Refining a minibinder against a Burkholderia pseudomallei sce7725 family protein

The starting design is a 79-residue minibinder that lays its first strand alongside a strand of its target, an sce7725 family protein from Burkholderia pseudomallei, and rests its second helix against a target helix. All structures and binding outcomes here are computed, and none is measured in an experiment.

Target sequence: MYYPYLYARRGEVLAFRDVVNQLKADGTVIPVLEPVSSNISSLRLALDAAKKAAQPAYVVINPFLGKFKDVDDATKAWMIDAVSIVKSNPFVRPTFIAGQNETLPQLRAFVKAWGGREAGVTCPLR

Starting binder: MQVFAELPDGTVLELDLSKKNIVKVRIVREKRPDGSPYFGSPDSYDDESSITLTDKESILEFIDKLPEFVKEVAKELLK

In silico complex, binder last:
């Protein structure tokens, strides 16, 4: 099983969308997507296509890079939308990115919310 | 739960902790070309080392040897 890691920029998520049926037919590839833009439109299109194909993907739902360094109306709206996507799409595997301060309390909250389904954790180099 | 961890030597550690008495470990030694995390590839990573730990003592010894930030995550998920 192979887990290619992608930043969830427009080009990367649309490329995933375009090959989702081939990935499902192969059955050995599950991408890991880390959001860096508060624009959710391309990610929604890619995840909708993945749902239709029954292709799983890991999606980081607590991003902190790129636009997510800012806490503003756009990043807050993205967080609400991401939770809605996870709840409505069983092929999205919610993923927690570790390594910030207070990682264990936040991880416990993540496990409480999502530990009953397929989920992931990323531990990038600190 | 699937864990993807970047190690200081550029290896990627992939842990399947979905079952508490079975730990599947995959070690991928290829460095990332763009500085982003890279978790496996069909072209190069199938030939890396892979082990399955089913013995509780072996699991605890393995977890204890992980870098501190990964160890804390693994211990929490195995509770």
């Amino acid at each position: 099983m192979y887990y290619p890691y992608l930043y969830a920029r427009r080009g990367e998520v649309l490329a995933f969308r375009d090959v989702v049926n081939q990935l499902k037919a192969d059955g050995t590839v599950i991408p890991v997507l880390e959001p860096v833009s508060s624009n959710i439109s391309s990610l929604r299109l890619a995840l909708d296509a993945a749902k239709k194909a029954a292709q799983p993907a890991y999606v980081v739902i607590n991003p902190f890079l790129g636009k997510f360094k800012d806490v503003d109306d756009a990043t807050k709206a993205w967080m609400i939308d991401a939770v809605s996507i996870v709840k409505s799409n069983p092929f999205v595997r919610p993923t927690f990115i570790a390594g910030q301060n207070e990682t264990l309390p936040q991880l416990r909250a993540f496990v409480k919310a999502w530990g009953g389904r397929e989920a992931g954790v990323t531990c990038p180099l600190r | 739960m699937q864990v993807f961890a970047e190690l200081p030597d550029g290896t990627v550690l992939e842990l399947d902790l979905s079952k508490k008495n079975i730990v599947k470990v995959r070690i991928v030694r290829e460095k990332r070309p763009d500085g982003s995390p890279y978790f496996g590839s069909p072209d190069s990573y199938d030939d890396e080392s892979s082990i399955t730990l089913t013995d509780k003592e072996s699991i605890l010894e393995f977890i204890d040897k992980l870098p501190e930030f990964v160890k804390e995550v693994a211990k929490e998920l195995l509770k």

Backbone hydrogen bonds join binder Gln2, Phe4 and Glu6 to target Ala119, Val121 and Cys123. Binder Met1 lies against target Phe110, binder Val73 and Leu77 meet target Leu107, and binder Glu76 forms a salt bridge with target Arg108. Each round makes two swaps in the parent, the best design so far. Residues belong to the binder unless marked as the target's.

Do Met1 to Asn and Val73 to Phe help or hurt binding? They are predicted to hurt it badly. Met1 covers target Phe110 and Val121 in the parent, Val73 touches target Leu107 and Cys123, and the variant cannot be placed reliably. A polar amide may suit the first patch poorly, or a large ring may crowd the second.

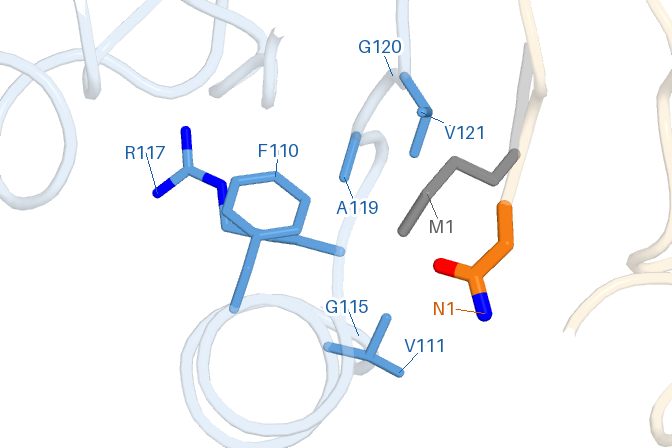
Met1 to Asn, with the old side chain gray, the new one orange, and target residues, including Phe110 and Val121, blue. Here and below, any dashes link polar atoms that lie close in one sampled model; the discussion ignores those that don't recur across predictions.

Could Pro37 to Ile and Asp46 to Lys weaken the interaction? That is unlikely, as predicted binding stays similar. Neither position holds a lasting contact with the target before or after, and the parent is retained.

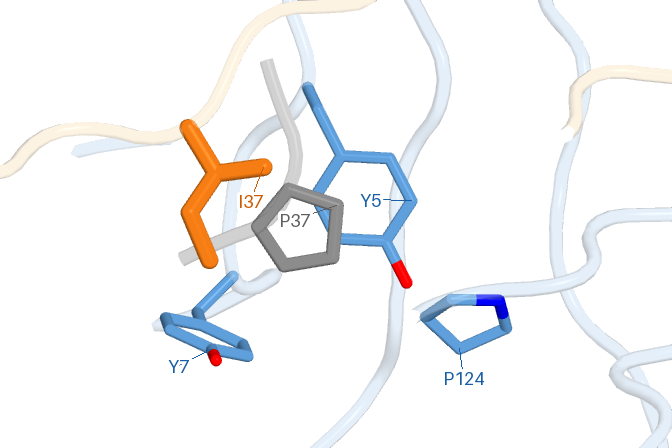
Pro37 to Ile, with target Tyr5, Tyr7 and Pro124.

Do Gln2 to Glu and Tyr45 to Ile leave the target bound more firmly? No, the prediction is less firmly, with an uncertain pose. Gln2 sits in the paired strand against target Tyr58, where a charge may be unwelcome, although the loop swap could also contribute.

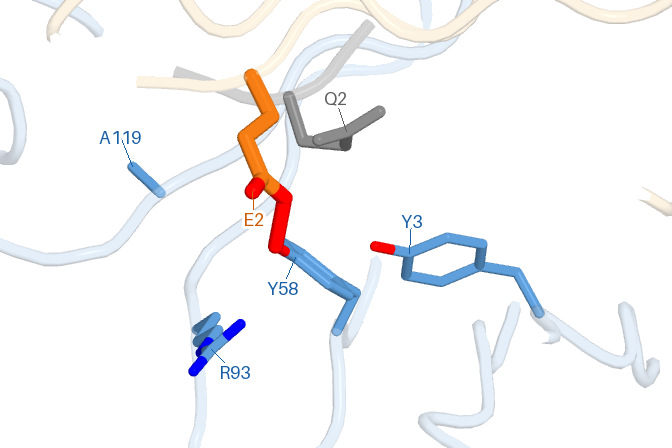
Gln2 to Glu, with target Tyr3, Tyr58, Arg93 and Ala119.

How does binding shift, if at all, with Arg26 to Met and Gly40 to Ile? Computed binding shifts downward, and no dependable pose emerges. Arg26 hydrogen-bonds to the backbone of target Met1 and leans on target Tyr2. A methionine side chain cannot donate that bond, and isoleucine may restrict a loop that glycine leaves flexible.

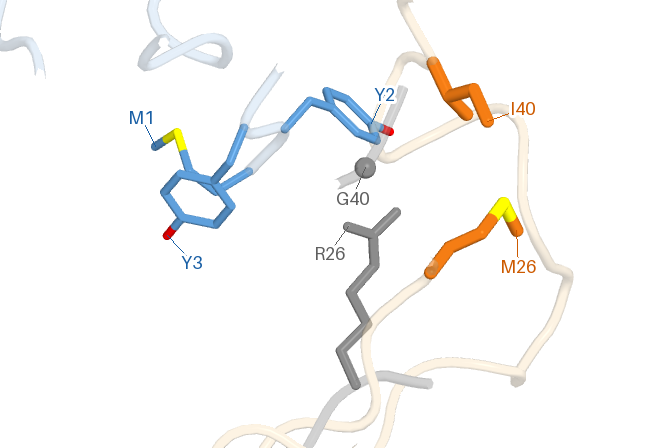
Arg26 to Met and Gly40 to Ile, overlaid on the parent's pose, with target Met1, Tyr2 and Tyr3.

Would Asp46 to Asn with Val73 to Ala bind better or worse than the parent? Far worse, by prediction, and its placement is unclear. Asp46 has no regular target partner, so suspicion falls on alanine leaving a gap beside target Leu107 and Cys123. Larger and smaller replacements for Val73 have now both accompanied large losses, though neither is tested alone.

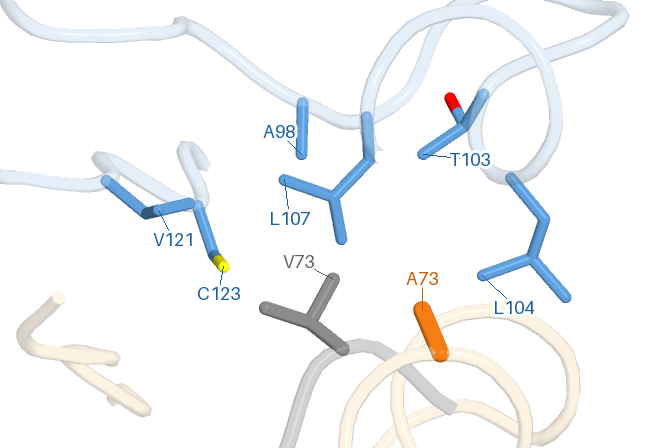
Val73 to Ala, overlaid on the parent's pose, with target Leu107, Val121 and Cys123.

Do Ala5 to Phe and Phe39 to Glu help or hurt? They hurt modelled binding severely and leave the pose unresolved. Ala5 only grazes target Cys123, and Phe39 has no settled contact, so the contacts explain little. Bulk in the strand or charge in the loop could be responsible.

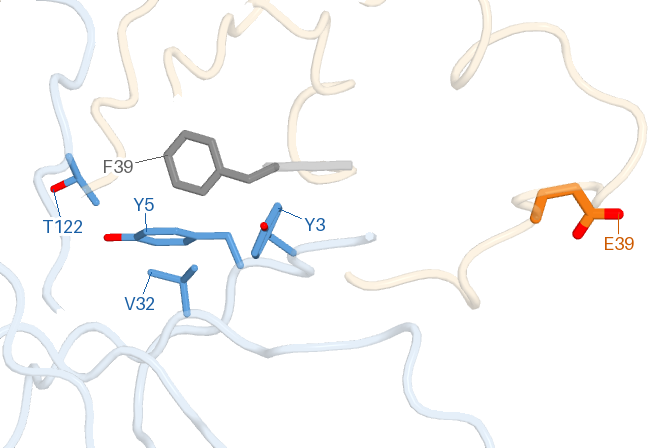
Phe39 to Glu, overlaid on the parent's pose, with target Tyr3, Tyr5, Val32 and Thr122.

Could Gln2 to Ile and Phe39 to Met weaken the interaction? Probably not; they are predicted to strengthen it, and both enter the parent. Ile2 keeps the backbone bonds and the contact with target Tyr58 while adding target Tyr3. Met39 reaches target Leu6, Ala15 and Phe16, and Tyr45 settles against target Tyr2. Isoleucine suits strands and flexible methionine adapts to nonpolar surfaces, so either swap may supply the gain.

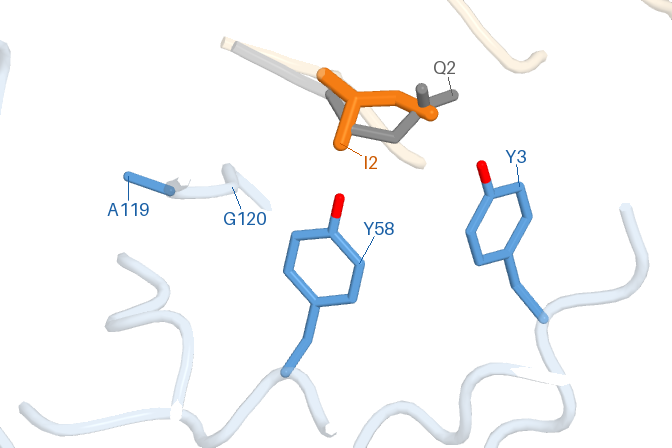
Gln2 to Ile, with target Tyr3, Tyr58, Ala119 and Gly120.

Do Ser41 to Pro and Phe69 to His hold the target more firmly? Yes, more firmly in the prediction, and both carry forward. His69 keeps the old ring's contact with target Cys123 and trades target Arg126 for Leu125. Pro41 gives up a faint touch on target Tyr2 but may stiffen its loop. These small changes do not clearly explain the gain.

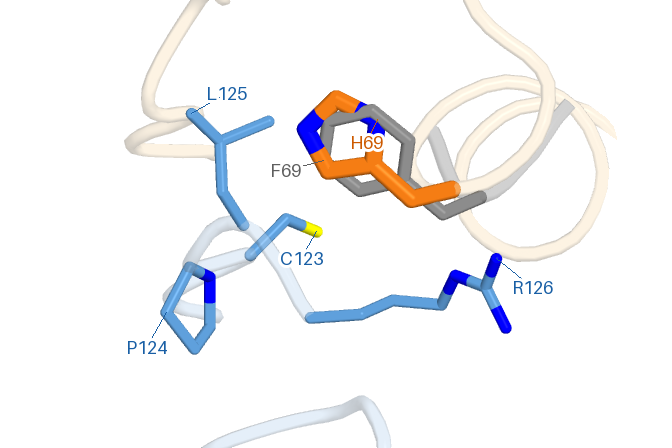
Phe69 to His, with target Cys123, Pro124, Leu125 and Arg126.

Which way, if any, does binding move with Glu14 to Ile and Arg26 to Gln? Predicted binding moves sharply downward. Ile14 still meets target Tyr3, but Gln26 loses the hydrogen bond to target Met1. The binder shifts, bringing His69 to target Glu102 and Thr103 and costing Glu6 contacts with target Pro124 and Leu125. Together with the earlier methionine swap, this suggests that arginine's long, hydrogen-bonding side chain helps set the pose.

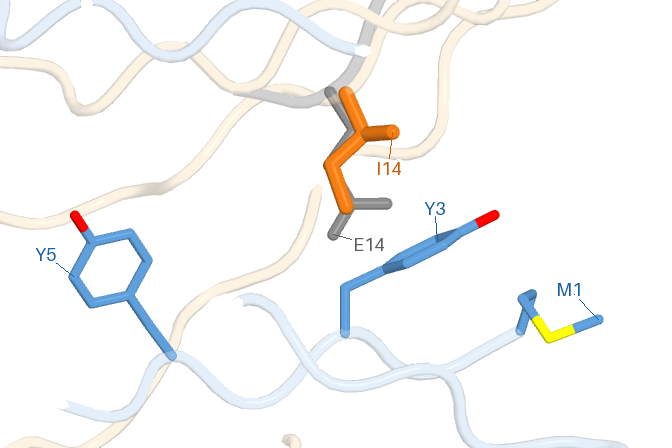
Glu14 to Ile, with target Met1, Tyr3 and Tyr5.

Would His69 to Met with Glu72 to His bind better or worse? It is expected to bind worse. His72 makes fuller contact with target Leu104, but Met69 leaves target Cys123 and Leu125 for Ala98. The pose moves and Glu6 loses target Pro124, hinting that a ring at position 69 helps seat the binder.

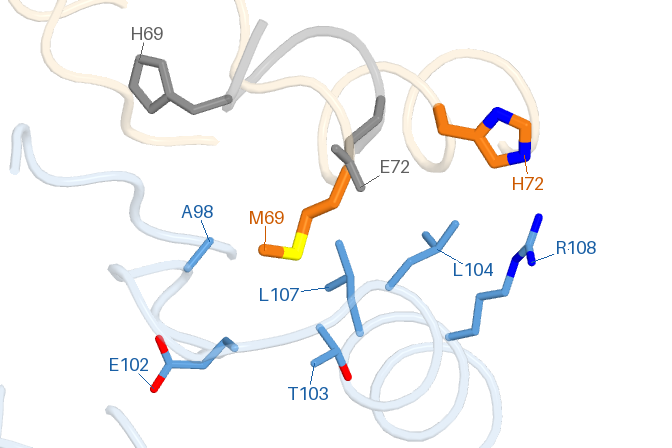
His69 to Met and Glu72 to His, with the parent overlaid on the new pose beside target Ala98 and Leu104.

Do Phe4 to Asp and Val70 to Phe help or hurt? They greatly hurt computed binding, leaving no trustworthy pose. Phe4 nestles among target Tyr3, Tyr5, Val32, Tyr58 and Thr122, where burying a charge is probably costly. Val70 only brushes target Cys123, but a ring there might disturb the helix's packing.

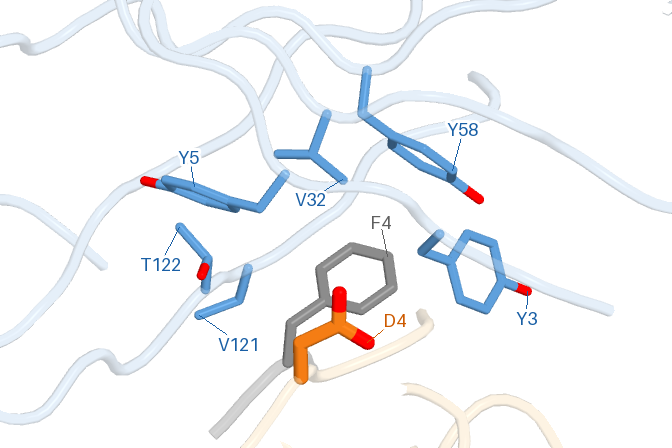
Phe4 to Asp, with target Tyr3, Tyr5, Val32, Tyr58 and Thr122.

Could Ala5 to Leu and Val70 to Ala weaken the interaction? Yes, they are predicted to weaken it greatly. Position 5 still skims target Cys123, while position 70 no longer does. Despite new contacts elsewhere, Met1, Ile2 and Val73 lose target Val111, Tyr3 and Val121, respectively. Both enlargements of Ala5 accompany large losses, so space there may be limited.

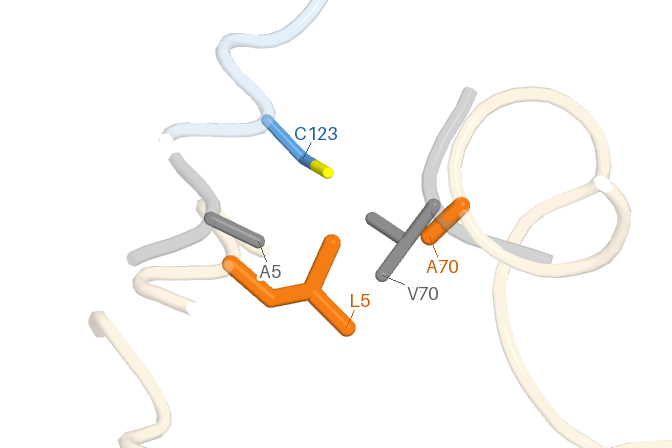
Ala5 to Leu and Val70 to Ala, with target Cys123.

Do Val28 to Tyr and Asp47 to Phe leave the target more firmly bound? Yes, the modelled grip is firmer, and this becomes the parent. Tyr28 lightly touches target Tyr3, which valine does not, while position 47 still lacks a steady partner. Met39 gains target Leu23, so the benefit may be indirect.

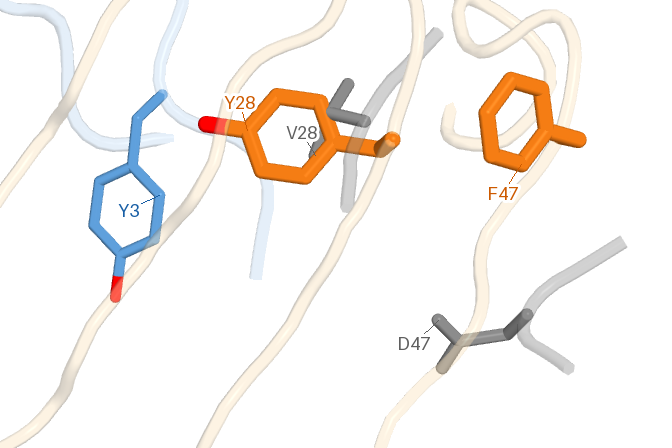
Val28 to Tyr and Asp47 to Phe, with target Tyr3.

How does binding respond to Ile2 to Tyr and Leu7 to Trp? It is predicted to fall. Tyr2 keeps isoleucine's partners, and Trp7, like leucine, hardly meets target Leu125. However, Glu6 loses target Pro124 and its hydrogen bond to the backbone of target Leu125. The added bulk may unsettle that end of the strand.

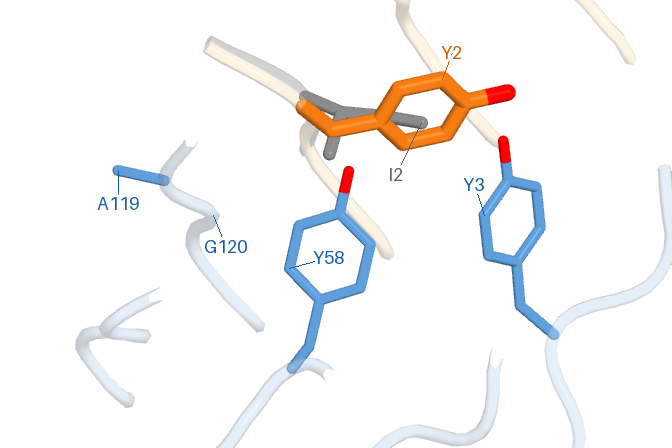
Ile2 to Tyr, with target Tyr3, Tyr58, Ala119 and Gly120.

Would Phe4 to Tyr with Glu76 to Gln bind better or worse? Worse, as computed. Tyr4 keeps the backbone bonds and touches target Tyr3 and Tyr5, but loses target Val32, Tyr58 and Thr122. Gln76 loses target Leu104 and replaces the salt bridge to target Arg108 with a hydrogen bond. Either the added hydroxyl or the missing charge could matter.

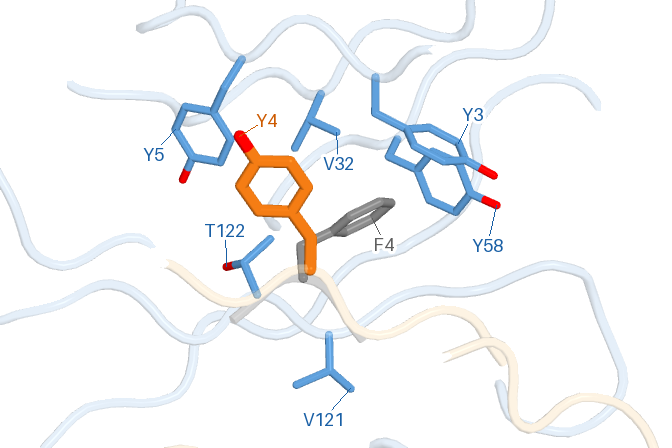
Phe4 to Tyr, with target Tyr3, Tyr5, Val32 and Tyr58.

Do Met1 to Trp and Glu6 to Leu help or hurt? They hurt predicted binding by a wide margin. Trp1 adds target Val111 and Gly115 to methionine's contacts. Leu6 keeps its backbone bond to target Cys123 but lets go of target Pro124 and Leu125. That loss may outweigh the new packing, or tryptophan may itself fit poorly.

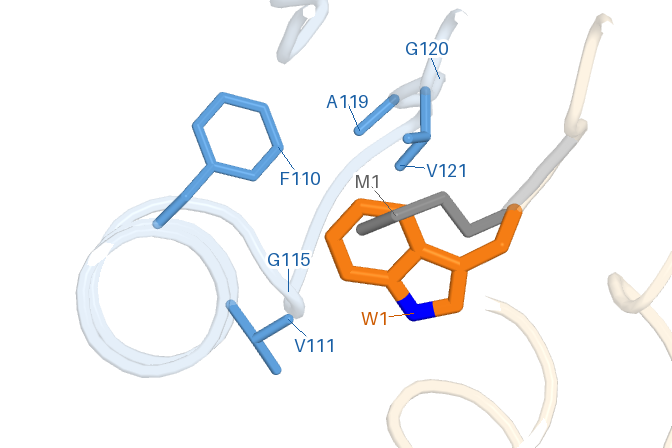
Met1 to Trp, with target Phe110, Val111, Gly115 and Val121.

Could Tyr28 to Arg and His69 to Met weaken the interaction? Yes, weaker binding is expected. Arg28 grazes target Tyr2 instead of Tyr3, while Met69 again leaves target Cys123 and Leu125, now for a patch including target Ala98, Leu104 and Leu107. The pose shifts and Met39 loses target Phe16 and Leu23. A repeated shift with a different companion swap points toward Met69.

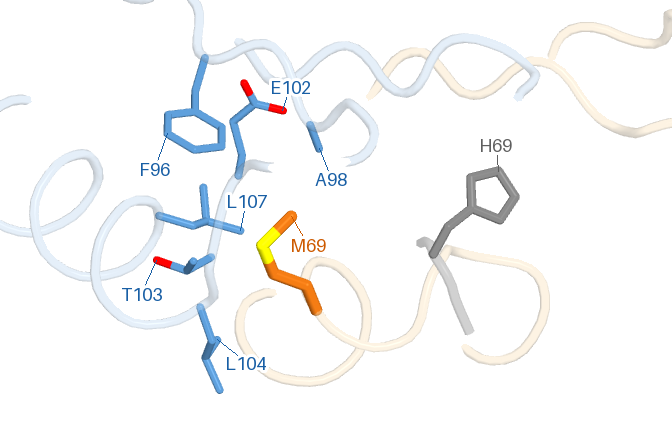
His69 to Met, with the parent overlaid on the new pose beside target Ala98, Leu104 and Leu107.

Do Phe4 to Leu and Tyr45 to Leu hold the target more firmly? No, about as firmly by prediction, so the parent stays. Leu4 keeps the backbone bonds and target Tyr3 but loses target Val32, Tyr58 and Thr122. Position 45 still skims target Tyr2, which gains contacts from Arg26 and Tyr28. These may compensate, or a nonpolar side chain at position 4 may matter more than a ring.

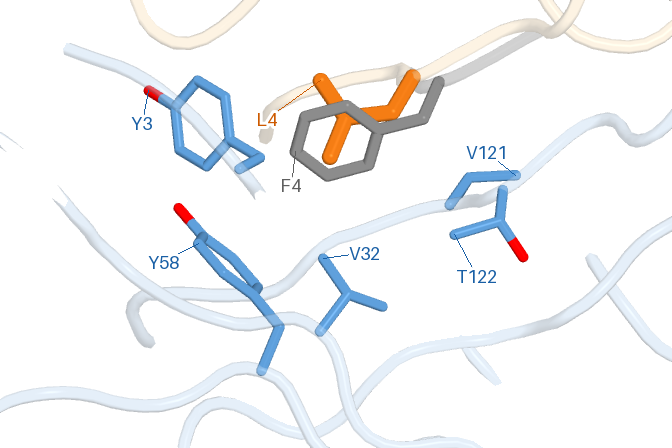
Phe4 to Leu, with target Tyr3, Val32, Tyr58 and Thr122.

How does binding shift, if at all, with Pro8 to Lys and Asp64 to Asn? Predicted binding shifts upward, and both swaps are kept. Lys8 touches target Leu125 less than proline does, and position 64 has no stable target contact in either form. The contacts do not explain this gain.

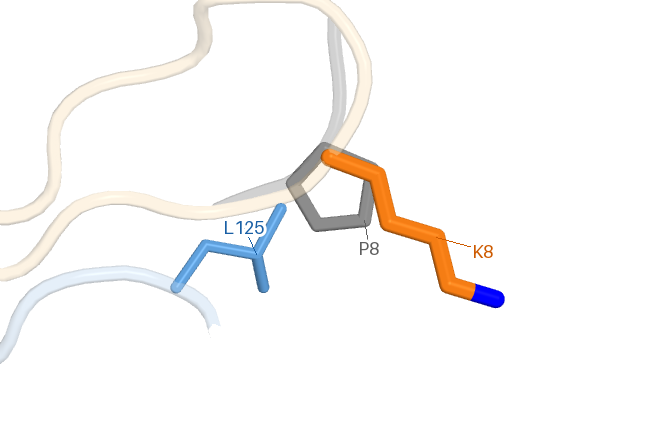
Pro8 to Lys, with target Leu125.

That variant is the best overall and is predicted to bind far better than the start. It carries Gln2 to Ile, Pro8 to Lys, Val28 to Tyr, Phe39 to Met, Ser41 to Pro, Asp47 to Phe, Asp64 to Asn and Phe69 to His.

Final binder: MIVFAELKDGTVLELDLSKKNIVKVRIYREKRPDGSPYMGPPDSYDFESSITLTDKESILEFINKLPEHVKEVAKELLK

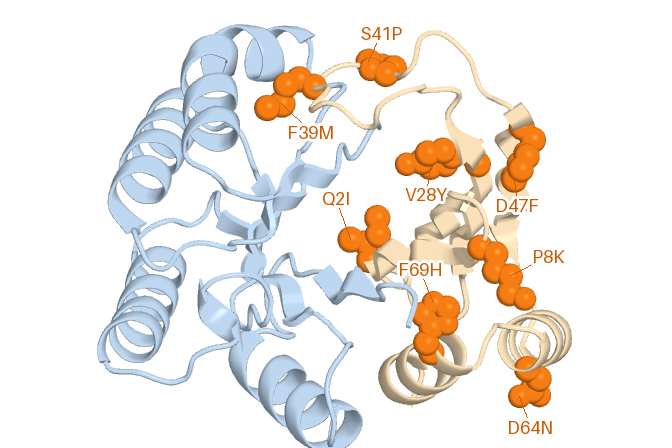
The final complex, with the target pale blue, the binder pale orange and the changed side chains as orange spheres.

Because the swaps come in pairs, preferences at single positions remain inferences. The predictions favor a strand paired with target Ala119 through Cys123, carrying methionine at position 1, isoleucine at 2, nonpolar phenylalanine or leucine at 4, small alanine at 5 and glutamate at 6 to reach target Pro124 and Leu125. Around it, they favor hydrogen-bonding Arg26, flexible Met39 against target Leu6 and Phe16, and a helix offering the His69 ring, medium-sized valines at 70 and 73, and acidic Glu76 opposite target Arg108. They disfavor acidic residues at 2 or 4, a hydroxyl at 4, bulk at 5, methionine at 69, and changes that loosen Glu6 from the target.